# Side-chain changes in a minibinder against LD-carboxypeptidase

The binder covered a patch of a Bacteroidota LD-carboxypeptidase where helices met neighbouring loops and strands. Leucine, isoleucine and methionine side chains lay there among charged residues and exposed backbone groups.

Target sequence: MQLPPYVKSGDLVSISAPTRWVDPEDIQNFVSFLEQEGLQTMTGSIFTRHHQFAGEDKDRLDDLQQMLDHPDIRAIFCARGGYGIIRLLSKIDLKGFAEHPKWVIGFSDITALHAFLQMRIGVASIHAAMPYTLRDVTDADDSAVSSLFGILKGELPTYTVPANPLNRKGKGSGILLGGNLSVLYSLTGTLFQFPTRGAILFLEDVDEYLYHIDRMMQNLKLAGMLENLAGLVVGGLTDMHDNEVPFGMDAAEIIRSAVEEFDFPVCFDFPAGHVEGNMAMVLGRQVSMEVNQDGSQLDYID

The starting design was a helical minibinder of 69 residues: GLDELYAAVRPYVDPSLADDLKEVFELFKAMDFSKLSKEETQAHLAFLLHNFFQEEQKPEIDRLIAKYI

Folding the sequences together gives this model.
Amino acid sequence: MQLPPYVKSGDLVSISAPTRWVDPEDIQNFVSFLEQEGLQTMTGSIFTRHHQFAGEDKDRLDDLQQMLDHPDIRAIFCARGGYGIIRLLSKIDLKGFAEHPKWVIGFSDITALHAFLQMRIGVASIHAAMPYTLRDVTDADDSAVSSLFGILKGELPTYTVPANPLNRKGKGSGILLGGNLSVLYSLTGTLFQFPTRGAILFLEDVDEYLYHIDRMMQNLKLAGMLENLAGLVVGGLTDMHDNEVPFGMDAAEIIRSAVEEFDFPVCFDFPAGHVEGNMAMVLGRQVSMEVNQDGSQLDYID
Amino acid sequence: GLDELYAAVRPYVDPSLADDLKEVFELFKAMDFSKLSKEETQAHLAFLLHNFFQEEQKPEIDRLIAKYI
Repeated sequence: MQLPPYVKSGDLVSISAPTRWVDPEDIQNFVSFLEQEGLQTMTGSIFTRHHQFAGEDKDRLDDLQQMLDHPDIRAIFCARGGYGIIRLLSKIDLKGFAEHPKWVIGFSDITALHAFLQMRIGVASIHAAMPYTLRDVTDADDSAVSSLFGILKGELPTYTVPANPLNRKGKGSGILLGGNLSVLYSLTGTLFQFPTRGAILFLEDVDEYLYHIDRMMQNLKLAGMLENLAGLVVGGLTDMHDNEVPFGMDAAEIIRSAVEEFDFPVCFDFPAGHVEGNMAMVLGRQVSMEVNQDGSQLDYID
Repeated sequence: GLDELYAAVRPYVDPSLADDLKEVFELFKAMDFSKLSKEETQAHLAFLLHNFFQEEQKPEIDRLIAKYI
């Protein structure tokens, strides 16, 4: 995929709220991190509310659209996840963004925006912690903060993960795609479904019933998205719910079972997703992964 | 180039996706491919175009990309 220009001190960046509402105090620690990096910050009209959203669909769209079109913005930080991106996708105009590509940064519901950019015009974007999720973080050495600003400067991390009994050993290389499982699931059968053949697929989720994790994994399998993966990287699987009669497996076991018939490497407990220290990743870059008895490693190779 | 490719692939697309295909080709004209090799440009366009077509059509789409790009 094409990479937007890396960010440098003095560059203009923006904060957008395309999903749930935020208050000024929810983003102030993140604005302090931007200032420490020497960045000029533009906040849009992001403090409005309409039910759970940061405004009506038109308000959130207009605010995001002006940032996508802006010739000088180098990065757009999505303030919060939740829900609302899929309501905007058909109305976003990417012509200005295609002329002035910039980093779009977030996770959770922002997975839908990542998929839209990658599948429409093939521009890489960043999975990362968001201003709202960092609202109580003040330490610039926090891995979520340091990995994000490192990536924006072109300093790519190496990811090293302890061994997990559910891992499947092996090696693979491919384009890194993925994000939130529930959001990816909602895009199956659309133009924005990822072409996962030969890819390294990243998945994470939060606040889901175990049977729904299984339904989503079976759906990805039926859609052909699990066939011929170069590898599977599973991040956080947090705050899961079970029924009164137990499902019989936890979320990680469900995912491992769903891919049993394949032979690609599988890494669990990757330090990204709805977890503390959510590591930033560049979606759309080529990566290699190795899973062995000592754990797993993921490296950028392009 | 891109105008020739569009004309060549357009007959294969489902009518319900025709407007989306046209929009994507207009976006390609706004993009800068000068930093990519010919092969990288062809692979990039294949990645972006495959969801518009059925599995059995994709080899012909790849051939047309190779012909016009």

All structures and effects described here came from computation, not from experiment. Each candidate carried one mutation and was compared with its parent, the best design up to that point.

## Leu27→Tyr

Leu27, in the binder's second helix, lay against target Leu94, Lys95 and Ile121. With tyrosine there, the candidate was predicted to bind far more weakly. It could not be placed reliably on the target, so its contacts were unknown. A large aromatic ring may not have fitted the space that leucine filled.

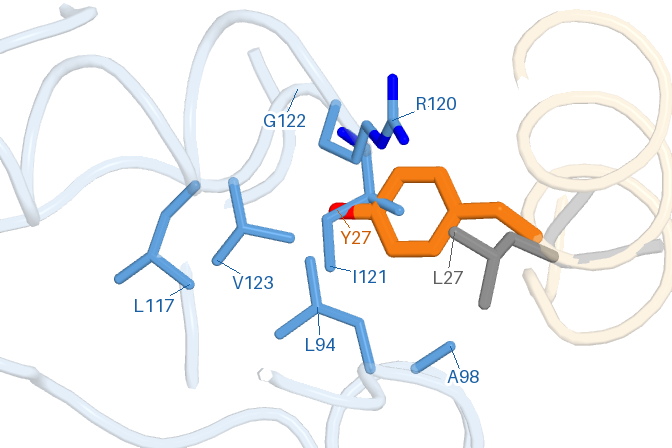
Leu27→Tyr laid onto the parent's pose, with the old side chain gray, the new one orange and target residues, including Leu94, Ala98 and Ile121, blue. Each close-up shows one of several predicted models, with close polar atoms joined by dashes; the text counts only contacts that most of the models share.

## Asp20→Tyr

Asp20, in the same helix, formed a salt bridge with target Arg120 and touched target Leu191. The modelled interaction got much weaker with tyrosine. Again no trustworthy arrangement emerged, but losing the charge that paired with the arginine, adding bulk, or both could have been responsible.

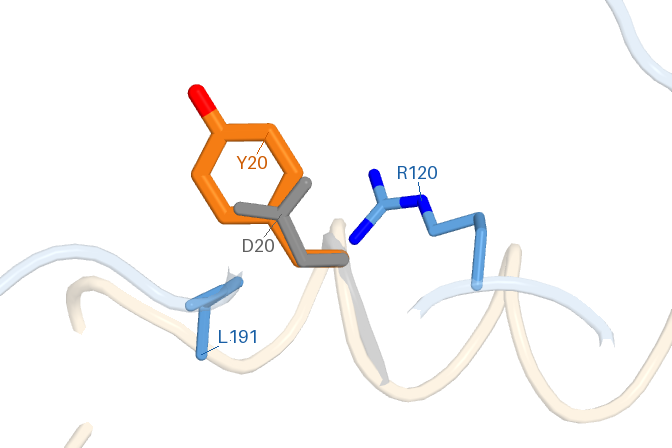
Asp20→Tyr laid onto the parent's pose, beside target Arg120 and Leu191.

## His44→Tyr

In the binder's third helix, His44 rested against target Met1 and Gly122. The tyrosine candidate was predicted to bind worse. Its ring kept both contacts, reached target Gln2 and hydrogen-bonded to the target backbone at Ile121 and Gly122. These added contacts did not explain the decline.

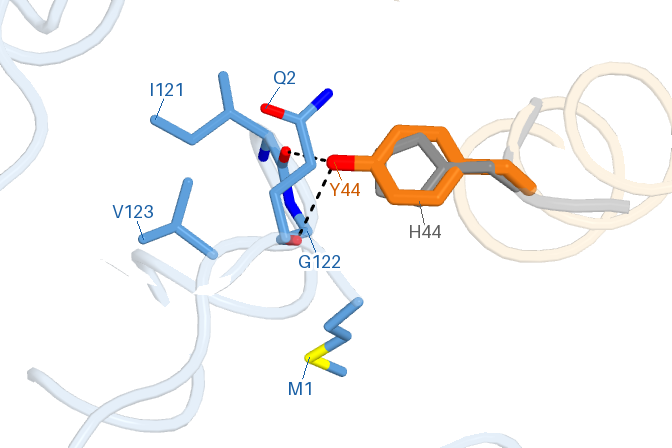
His44→Tyr near target Met1, Gln2, Ile121 and Gly122.

## Phe52→Tyr

Phe52, further along the third helix, leaned on target Leu191. Adding a hydroxyl left predicted binding about the same, and the starting design remained the parent. Tyr52 kept the leucine contact and hydrogen-bonded to target Arg120, while binder Asp20 lost its close packing with that arginine. The gain and loss may have cancelled.

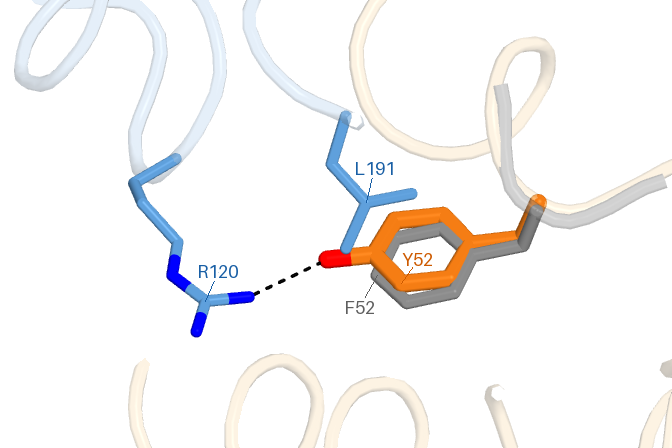
Phe52→Tyr with target Arg120 and Leu191.

## Ala30→Leu

Ala30, in the second helix, only grazed target Ala98 and Glu99. With leucine, the binder was predicted to bind more tightly, and this candidate became the parent.

Leu30 lay against target Lys95 and Glu99. Elsewhere, binder Met31 reached target Ala98, and binder Leu48 reached target Gly122. Lysine and glutamate have nonpolar carbons below their charged tips, and the larger side chain probably covered surface that alanine could not reach.

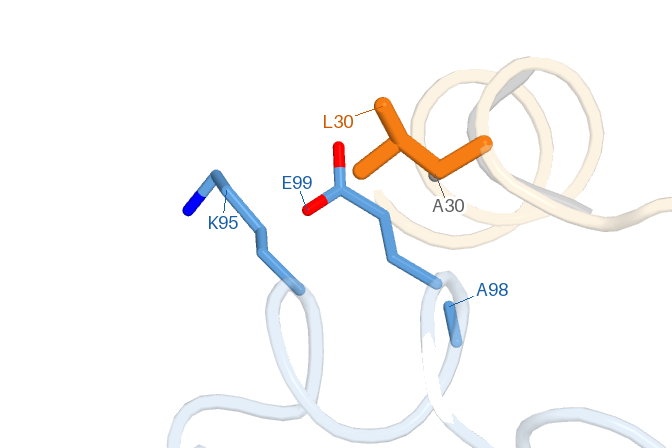
Ala30→Leu beside target Lys95, Ala98 and Glu99.

## Leu27→Phe

Phenylalanine replaced binder Leu27, which still contacted target Leu94, Lys95 and Ile121. This candidate was predicted to bind far worse.

The ring added target Ala98 and Arg120 to those neighbours, but binder Asp20 and Val24 lost their packing with Arg120, and binder Leu30 lost Lys95. As suspected for tyrosine, the ring was probably too bulky, making its own contacts at the expense of the rest of the helix.

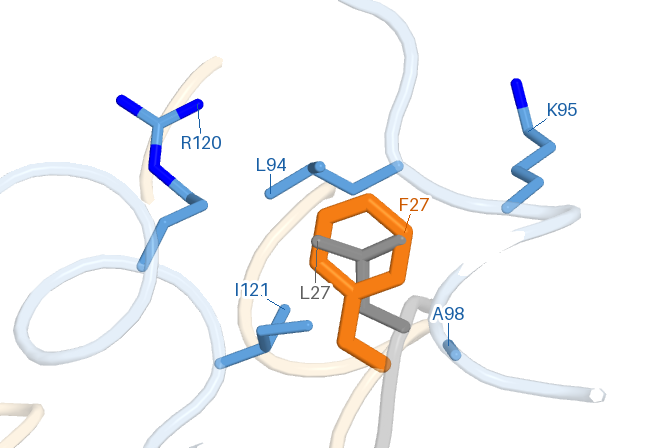
Leu27→Phe among target Leu94, Lys95, Ala98, Arg120 and Ile121.

## His44→Gln

In the current parent, binder His44 touched target Gln2 and Gly122 and hydrogen-bonded to the backbone of target Ile121. The modelled interaction got stronger with glutamine, which was carried forward alongside Leu30.

Gln44 hydrogen-bonded to the backbone of Gly122, while binder Met31, Phe47 and Leu48 lost contact with target Ala98, Leu177 and Gly122, respectively. The contacts alone did not account for the gain. A flexible amide may have suited this stretch of backbone better than the ring of histidine or tyrosine.

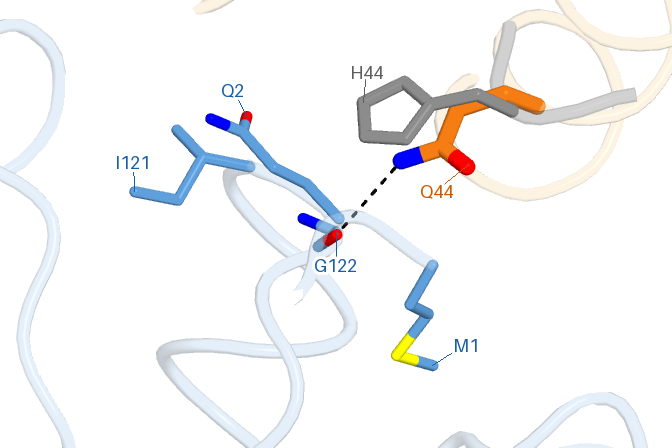
His44→Gln near target Met1, Gln2, Ile121 and Gly122.

## Leu48→Val

Leu48, in the third helix, sat against target Met119 and Ile121. Shortening it to valine gave a candidate that was predicted to bind better and became the parent.

Val48 kept both contacts and added target Arg120. Binder Met31 regained target Ala98, and binder Gln44 gained hydrogen bonds to target Gln2 and the Ile121 backbone. The smaller side chain plausibly let the helix settle more snugly.

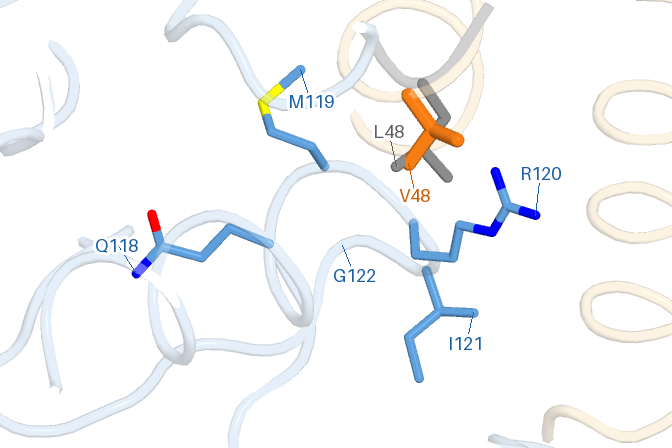
Leu48→Val against target Met119, Arg120 and Ile121.

## Phe52→Leu

Binder Phe52, still resting on target Leu191, was changed to leucine. The modelled interaction hardly changed, so the parent was kept. Leu52 only brushed Leu191, and binder Asn51 lost its hydrogen bond to the backbone of target Gln193. Together with the tyrosine result, this suggested a tolerant position.

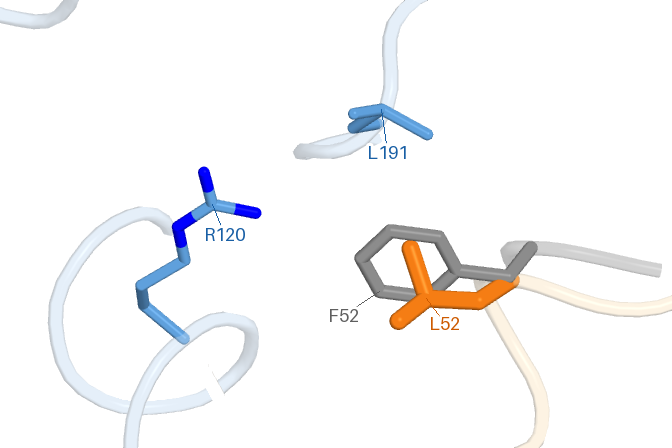
Phe52→Leu with target Arg120 and Leu191.

## Phe47→His

Phe47, in the third helix, covered a largely nonpolar target patch of Met1, Gln118, Met119, Ile175, Leu177 and Pro195. The histidine candidate was predicted to bind about as well and was not adopted. His47 retained Met1, Met119, Leu177 and Pro195, apparently enough of the patch, although binder Asn51 lost contact with Met119.

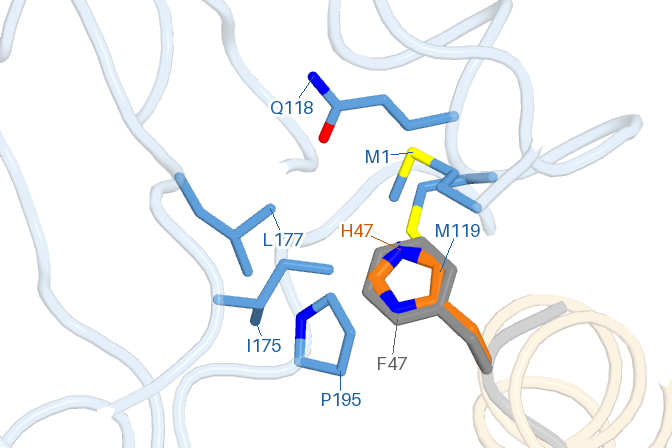
Phe47→His near target Met1, Met119, Leu177 and Pro195.

## Phe47→Met

Methionine took the place of binder Phe47 over the same patch. Predicted binding was essentially unchanged, and phenylalanine stayed. Met47 touched only target Met1 and Met119, and binder Asn51 again lost Met119. An aromatic ring therefore seemed dispensable, perhaps because covering the two target methionines sufficed.

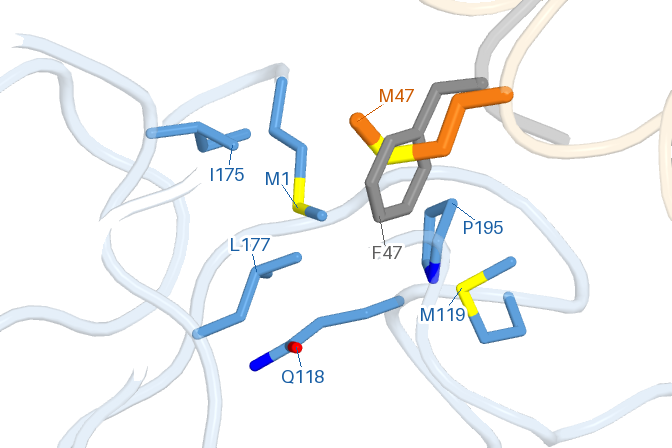
Phe47→Met near target Met1, Met119, Ile175 and Pro195.

## Asp20→Glu

Binder Asp20, paired with target Arg120 and touching target Leu191, was lengthened by one carbon. The candidate was predicted to bind about as tightly as the parent, which was retained.

Glu20 kept the salt bridge and the leucine contact, though it no longer lay closely along the arginine, and binder Asn51 lost target Met119. Set beside the tyrosine result, this suggested that charge mattered more than exact length.

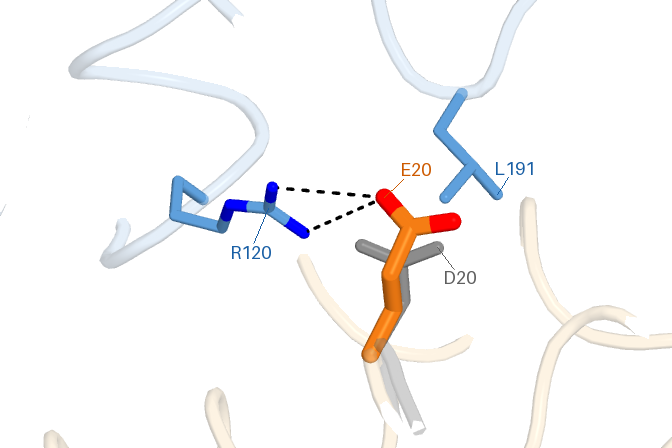
Asp20→Glu beside target Arg120 and Leu191.

## Leu27→Glu

This mutation put a charge where binder Leu27 met target Leu94, Lys95 and Ile121. The modelled interaction got weaker.

Glu27 kept those neighbours and formed a salt bridge with target Arg120, but sat near the negative charge of target Asp93. Binder Glu23 switched its salt bridge from Arg120 to Lys95, which binder Glu26 also engaged, while binder Asp20 and Asn51 lost some packing. Repulsion and the cost of partly burying a carboxylate probably outweighed the new pairings.

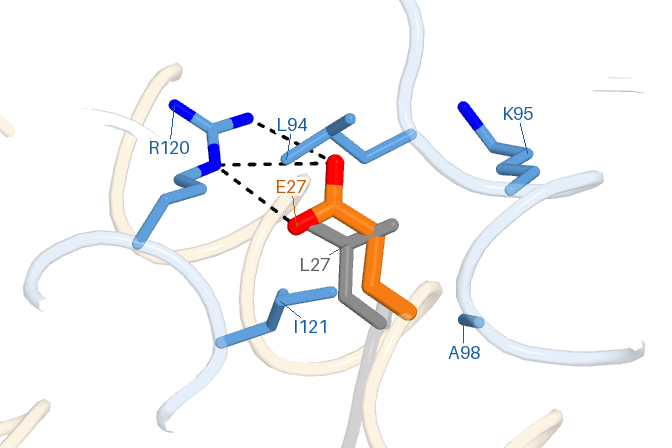
Leu27→Glu among target Leu94, Lys95, Arg120 and Ile121.

## Leu30→Val

Binder Leu30, lying against target Lys95 and Glu99, was trimmed to valine. Predicted binding held steady, and leucine was kept. Val30 reached both residues, so a modest step up in size from alanine appeared to be enough.

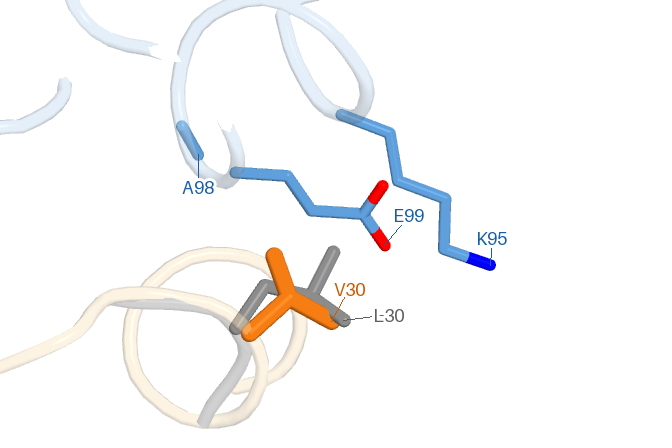
Leu30→Val beside target Lys95, Ala98 and Glu99.

## Phe47→Asp

Aspartate replaced binder Phe47 on the patch around target Met1, Met119 and Pro195. The candidate was predicted to bind more weakly. Asp47 made only glancing contact with target Met1 and Ile175. Unlike histidine or methionine, it was probably too short and too strongly charged to cover this nonpolar surface.

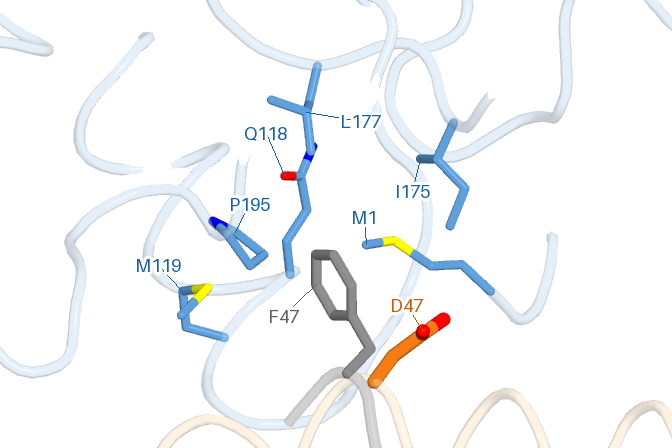
Phe47→Asp near target Met1, Met119, Ile175 and Pro195.

## The final design

The best design combined Ala30→Leu, His44→Gln and Leu48→Val, and was predicted to bind far more tightly than the start.

Final sequence: GLDELYAAVRPYVDPSLADDLKEVFELFKLMDFSKLSKEETQAQLAFVLHNFFQEEQKPEIDRLIAKYI

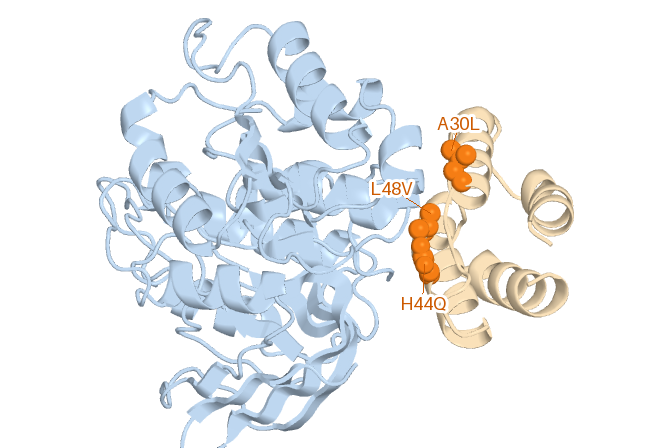
The final complex, with the target pale blue, the binder pale orange and the side chains that differ from the start as orange spheres.

## What this target wants from a binder

The binder's second and third helices carried most of the modelled interface. On the second, the predictions favored an acidic residue at position 20 to pair with target Arg120, leucine at 27 against target Leu94 and Ile121, and leucine or valine at 30 to reach target Lys95 and Glu99.

On the third, they favored glutamine at 44 beside the target backbone and a compact valine at 48 against target Met119 and Ile121. Position 47 accepted phenylalanine, histidine or methionine, and position 52 accepted phenylalanine, tyrosine or leucine.

The predictions weighed most heavily against aromatic rings at 27 and tyrosine at 20, and also against acidic residues at 27 or 47 and tyrosine at 44.